# Mutating a minibinder against a bacterial XRE family transcriptional regulator

Target sequence: MSKTITPWGRQCKAQLAIKGISLTGLSDATGLSRTYLSAIINGRITAPSETINKINQALDIQQEANACL

Starting binder, 87 residues: PLAALLGDSPAARRARRERMAEMPDFDESFGSPDDIDAVWDELSEEDQVLLARLLADPSSLSEAEHRRVFARVDEAMDRVRERKRRR

Predicted complex (target, then binder):
């Protein structure tokens, strides 16, 4: 019923913890607001590919083509 | 519906808290559901409508509207946090 966190979203949270990067730091790196990033990562909203790519680059997430699209 | 989330009645405030509690919360800076009232009070009438639309149906907002409402909520939360820090 409600949108739930995706495997990608869980990976984002794990990478933030591993790298010691705060959501504020990710916000600075991507140019997106903290709450927008939280909504995307928790699966509340769908972001365009360009936004997803910015997040992946900042977190060093390698995406398989079939897994991201 | 959207109309139930607008206004300052006790029922509207309760409805917003309940909708906020249903959202996944990644960042603890969102605080408790009780903080939603303080954030709401910091928003302009136009931004209150956007937040109410977000709570009712996030898919009804465009990408530009998402960016606007989330930026305004960030600003409001920062103001609420500053008041709590001041003591």
């Amino acid at each position: 019923m409600s949108k739930t966190i995706t495997p990608w979203g869980r990976q984002c949270k794990a990478q933030l913890a591993i790298k010691g990067i705060s959501l504020t730091g990710l916000s600075d790196a991507t140019g997106l607001s903290r709450t927008y990033l939280s909504a995307i990562i928790n699966g509340r909203i769908t972001a365009p590919s360009e936004t997803i790519n910015k997040i992946n680059q900042a977190l060093d997430i390698q995406q398989e083509a079939n897994a991201c699209l | 519906p959207l109309a139930a989330l607008l206004g300052d009645s006790p029922a509207a405030r309760r409805a917003r808290r309940e909708r906020m509690a249903e959202m996944p919360d990644f960042d603890e800076s969102f605080g408790s559901p009780d903080d939603i009232d303080a954030v709401w009070d910091e928003l302009s009438e136009e931004d209150q409508v956007l937040l109410a639309r977000l709570l009712a149906d996030p898919s009804s907002l465009s990408e530009a509207e998402h960016r606007r409402v989330f930026a305004r909520v960030d600003e409001a939360m920062d103001r609420v946090r500053e008041r709590k820090r001041r003591r």

The site on the regulator centred on the helical residues Arg34, Thr35, Tyr36 and Ala39, along with the loop residues Arg44, Ile45 and Pro48. The starting binder laid helix 5 against this surface, while its helix 2 and the following loop reached target Arg44. All structures and binding effects described here were computed, and would need experiments to confirm them.

## 1. D25N+D27S+F70L

In the D25N+D27S+F70L variant, predicted recognition of the target was poorer than in the starting design, which remained the incumbent, the best design so far. Binder Phe70 had rested against target Thr35, Tyr36 and Ala39, whereas the two loop aspartates only grazed the target. The variant could not be placed reliably. Losing the ring was a plausible cause, although two negative charges disappeared with it.

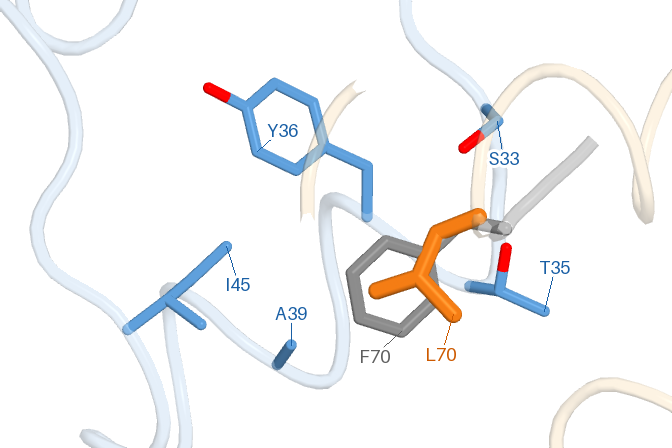
F70L, with the old side chain gray, the new one orange, and target Thr35, Tyr36 and Ala39 among the residues in blue. These views use one predicted model apiece and draw its polar contacts as dashes; a bond that most other predictions lack is treated as absent in the text.

## 2. P24F+A56Q

P24F+A56Q strengthened predicted binding, and both mutations were kept. In the binder's loop, Pro24 had touched target Arg44; Phe24 instead met target Thr35, whose methyl group can suit an aromatic face. Position 56, in helix 4, made no lasting contact before or after.

The pose shifted. Binder Met23 gained a backbone hydrogen bond and Asp25 a salt bridge, both with target Arg44, and binder Glu63 gained a hydrogen bond to target Tyr36. Binder Phe26 left target Lys13, Leu16 and Leu23. The new interactions apparently outweighed that lost packing.

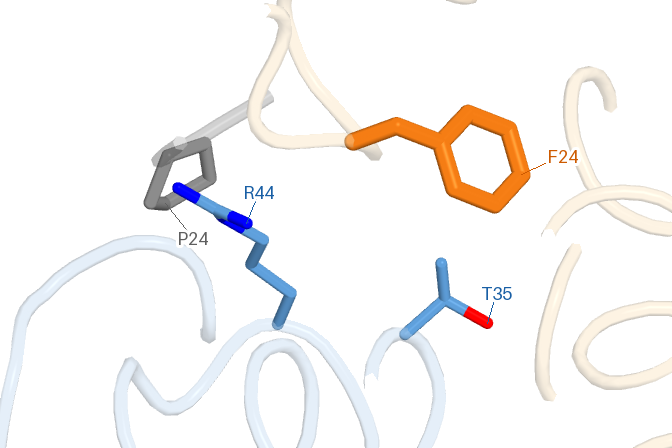
P24F with target Thr35 and Arg44, the old binder superimposed on the new pose.

## 3. R67Y+D74Y

Carrying R67Y+D74Y, the binder was severely impaired in predicted binding relative to the incumbent. In helix 5, Arg67 had leaned on target Tyr36, and Asp74 had contacted target Thr35 and formed a salt bridge with target Arg34. No dependable pose emerged, perhaps because a bulky, neutral tyrosine could not replace that charge pair.

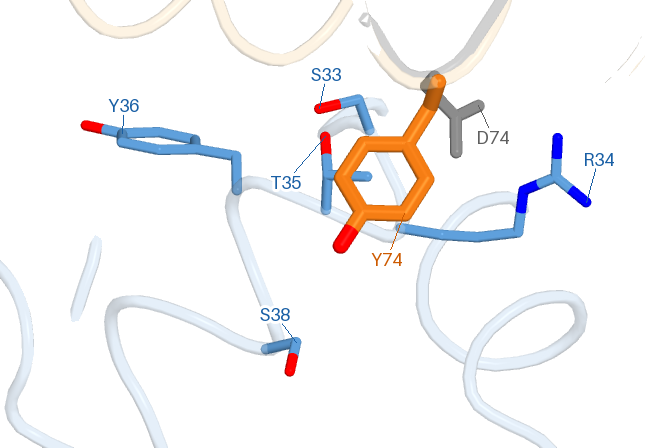
D74Y overlaid on the earlier pose, near target Ser33, Arg34 and Thr35.

## 4. R19K+M20L+E22V

Due to R19K+M20L+E22V, the modelled interaction was reinforced, giving a new incumbent. All three sat in binder helix 2. Positions 19 and 20 had no persistent target contact, and Val22 kept the hydrogen bond that Glu22 had made to target Arg44 through the backbone. The contacts did not explain the gain.

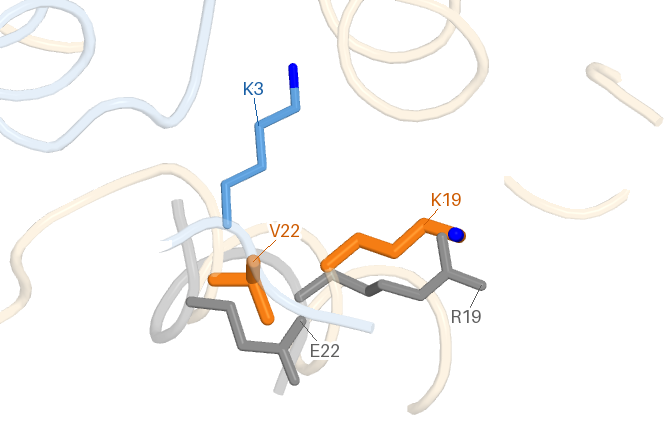
E22V and R19K with target Lys3.

## 5. F24Y+E63M+F70S

When F24Y+E63M+F70S was introduced, predicted binding fell sharply, and the binder's placement became uncertain. Binder Phe24 had touched target Thr35, Glu63 had hydrogen-bonded to target Tyr36 and Thr51, and Phe70 had covered target Thr35, Tyr36, Ala39 and Ile45. Methionine lacks the carboxylate and serine the broad nonpolar face, so several losses probably added up.

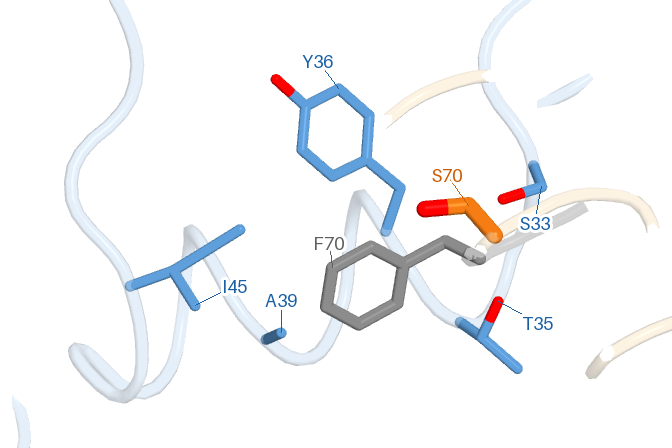
F70S overlaid on the earlier pose, near target Thr35, Tyr36, Ala39 and Ile45.

## 6. R67H+F70W

In the R67H+F70W variant, computed recognition was much poorer than in the incumbent. Binder His67 still lay against target Leu32 and Tyr36, and Trp70 retained the partners of Phe70. However, binder Val22 and Met23 lost their backbone hydrogen bonds to target Arg44. The larger ring may have altered how the binder sat, though His67 could also have contributed.

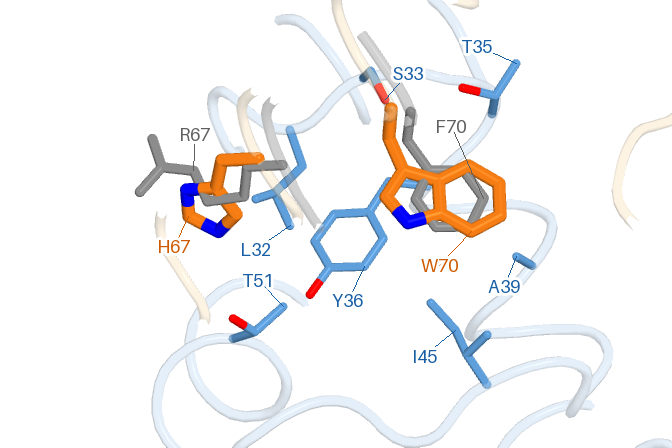
F70W and R67H with target Leu32, Thr35, Tyr36, Ala39 and Ile45.

## 7. R67E+D74E

R67E+D74E weakened predicted binding. Binder Glu67 kept the packing against target Leu32 and Tyr36 while removing a positive charge near target Lys54. Binder Glu74 preserved the salt bridge to target Arg34 and hydrogen-bonded to its backbone, but lost contact with target Ser33. These mostly reasonable contacts left the decline unexplained, although glutamate's extra methylene may have fitted less well at position 74.

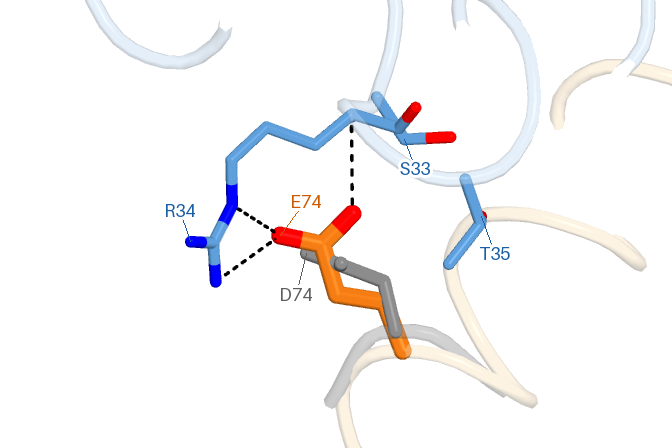
D74E with target Ser33, Arg34 and Thr35.

## 8. P58N+F70I

Carrying P58N+F70I, the binder was expected to bind far less well than the incumbent, and had no trustworthy pose. Its loop residue Pro58 had only brushed target Ile45, so suspicion fell mainly on position 70. Isoleucine is hydrophobic, but its branched shape probably could not span target Thr35, Tyr36, Ala39 and Ile45 as the flat ring had.

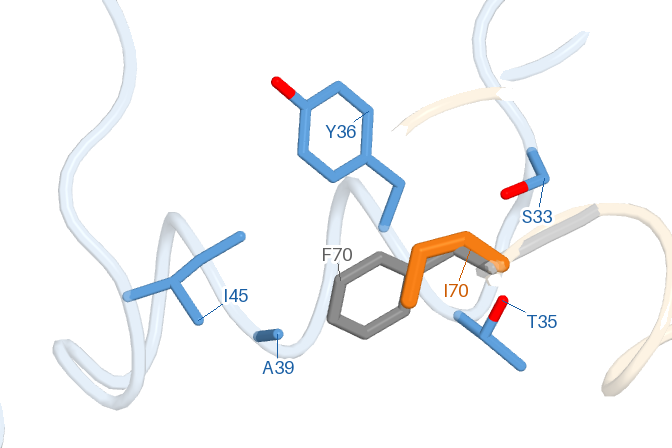
F70I overlaid on the earlier pose, near target Thr35, Tyr36, Ala39 and Ile45.

## 9. G31S+H66L

With G31S+H66L, the predicted interaction was reinforced, and both mutations were carried forward. In binder helix 5, Leu66 lay against target Tyr36 as His66 had, while binder loop position 31 remained without a stable contact. Leucine may have suited the tyrosine ring or favored the helix, but an effect of serine on the loop could not be excluded.

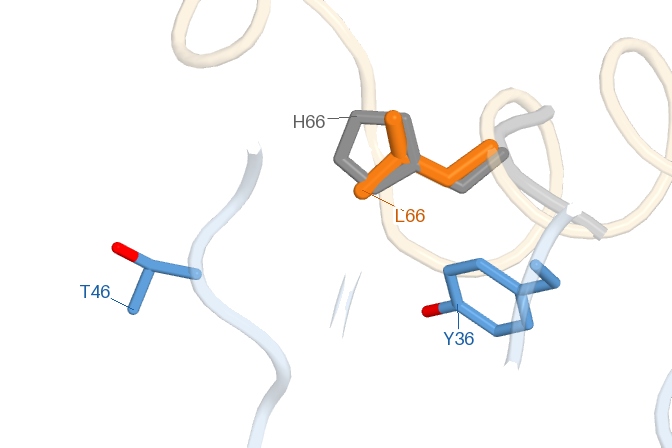
H66L with target Tyr36 and Thr46.

## 10. V49R+L54A

When V49R+L54A was made, predicted binding went up, and this variant became the incumbent. Neither position, both in binder helix 4, engaged the target consistently before or after, and binder Leu66 slipped to a marginal contact with target Tyr36. Nothing in the contacts accounted for the improvement.

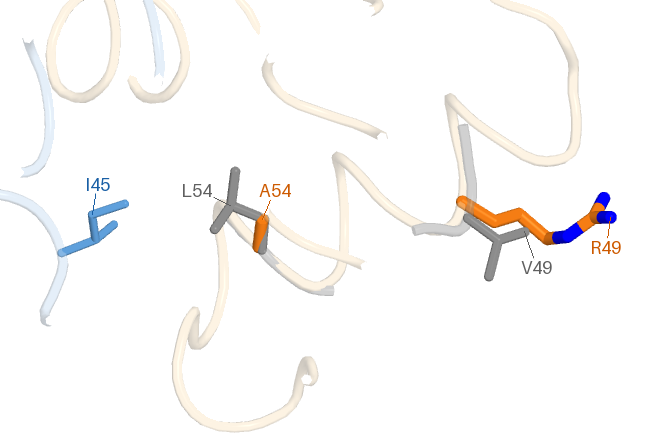
L54A and V49R with target Ile45.

## 11. F24N+L66G

In the F24N+L66G variant, predicted recognition was far poorer than in the incumbent, with no well-defined complex. Asparagine removed the binder ring that had rested on target Thr35. Binder Leu66 had hardly reached target Tyr36, but glycine tends to destabilize helices and may have loosened helix 5.

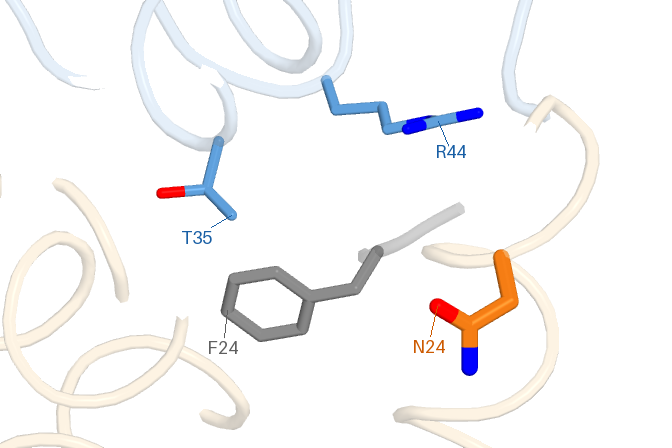
F24N overlaid on the earlier pose, near target Thr35 and Arg44.

## 12. F24R+F70A

F24R+F70A greatly weakened modelled binding. Both binder phenylalanines had pressed against target Thr35, but neither Arg24 nor Ala70 held a target contact, and the binder adopted a different pose. This suggested that one or both rings had helped to anchor it.

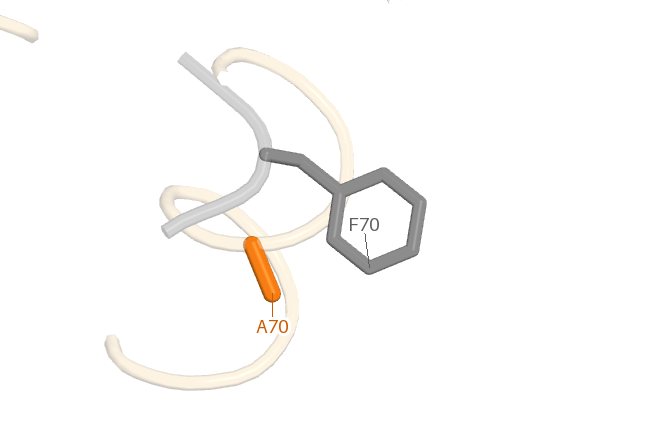
F70A, with the old binder superimposed on the new pose and no target residue near enough to draw.

## 13. D74Q+M77I

Carrying D74Q+M77I, the binder was heavily impaired in computed binding against the incumbent. Its Gln74 still touched target Arg34 and Thr35, but lost the salt bridge to Arg34 and the contact with target Ser33. Binder position 77, also in helix 5, skimmed target Thr35 in both forms. The missing negative charge was therefore the likelier cause.

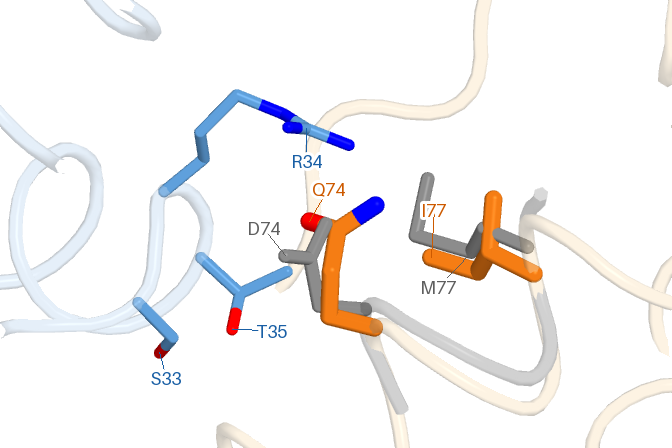
D74Q and M77I with target Ser33, Arg34 and Thr35.

## 14. F24K+D25E+L66E

Due to F24K+D25E+L66E, the predicted interaction was badly undermined. Binder Phe24 had met target Thr35, Asp25 had bonded to target Ser38 and Arg44, and Leu66 had grazed target Tyr36. The pose changed, and none of the replacements maintained a contact. Disrupting neighbouring nonpolar and polar anchors in the loop may have been responsible.

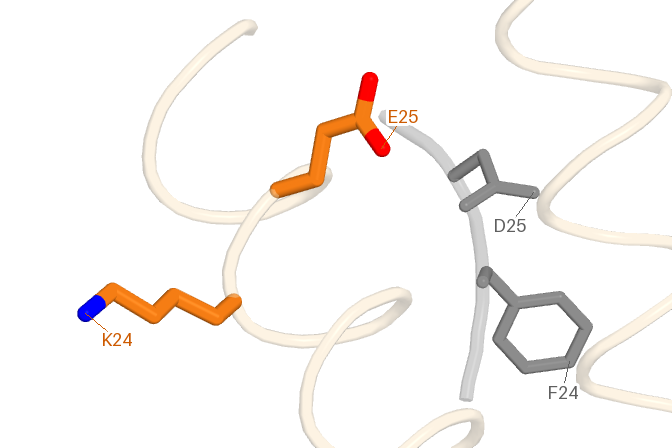
D25E and F24K, with the old binder superimposed on the new pose and no target residue within drawing range.

## 15. P58V+E63I

When P58V+E63I was introduced, predicted binding went down. Binder Val58 contacted target Ile45, as Pro58 did in the incumbent. Binder Ile63 still met target Pro48 but could not supply glutamate's hydrogen bonds to target Tyr36 and Thr51, and binder Met23 lost contact with target Ile45. Nonpolar packing seemed a poor substitute for engaging those hydroxyl groups.

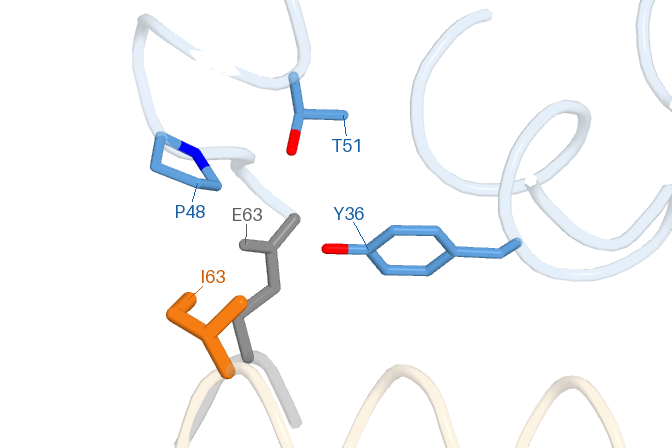
E63I with target Tyr36, Pro48 and Thr51.

## 16. D25E+L66G

In the D25E+L66G variant, expected recognition was much poorer than in the incumbent, and no reliable pose was found. Glutamate kept the charge of binder Asp25, but its length may have spoiled the hydrogen bond to target Ser38 and the salt bridge to target Arg44. Alternatively, glycine in place of the lightly engaged Leu66 may have unsettled helix 5.

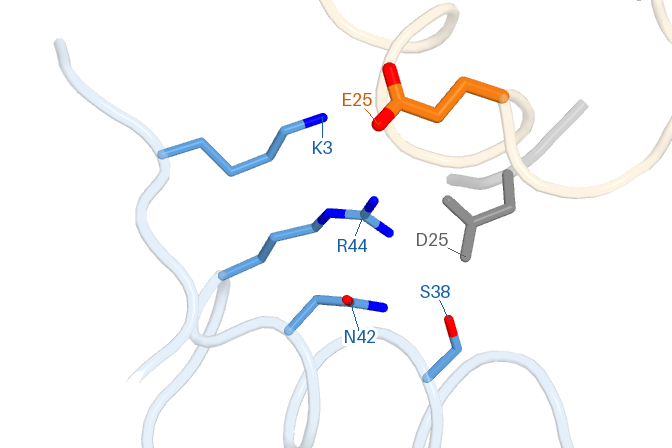
D25E overlaid on the earlier pose, near target Ser38, Asn42 and Arg44.

## The best design and what the predictions favored

The best design came from variant 10 and was predicted to bind far better than the start. It carried R19K+M20L+E22V+P24F+G31S+V49R+L54A+A56Q+H66L.

Final sequence: PLAALLGDSPAARRARREKLAVMFDFDESFSSPDDIDAVWDELSEEDQRLLARALQDPSSLSEAELRRVFARVDEAMDRVRERKRRR

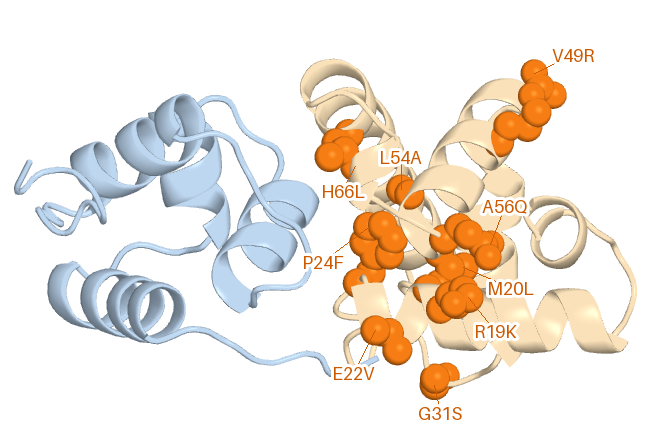
The final complex, with the target pale blue, the binder pale orange and side chains that differ from the start as orange spheres.

Because mutations always came in groups, preferences at single positions remained inferences. On binder helix 5, the predictions favored phenylalanine at 70 over target Thr35, Tyr36, Ala39 and Ile45, a short acidic side chain at 74 beside target Arg34, and glutamate at 63 for the hydroxyls of target Tyr36 and Thr51. Binder Asp78, never varied, also paired with target Arg34, while binder Arg67 covered target Leu32 and Tyr36 despite the like charge of target Lys54.

In the binder's loop, they favored phenylalanine at 24 against target Thr35 and aspartate at 25 for target Ser38 and Arg44, with binder residues 22 and 23 placed for backbone hydrogen bonds to that arginine. The changes to avoid, judging by the combinations tried, were replacing either phenylalanine, even with another aromatic residue, lengthening or neutralizing Asp25 or Asp74, making position 63 nonpolar, and putting glycine or glutamate at 66.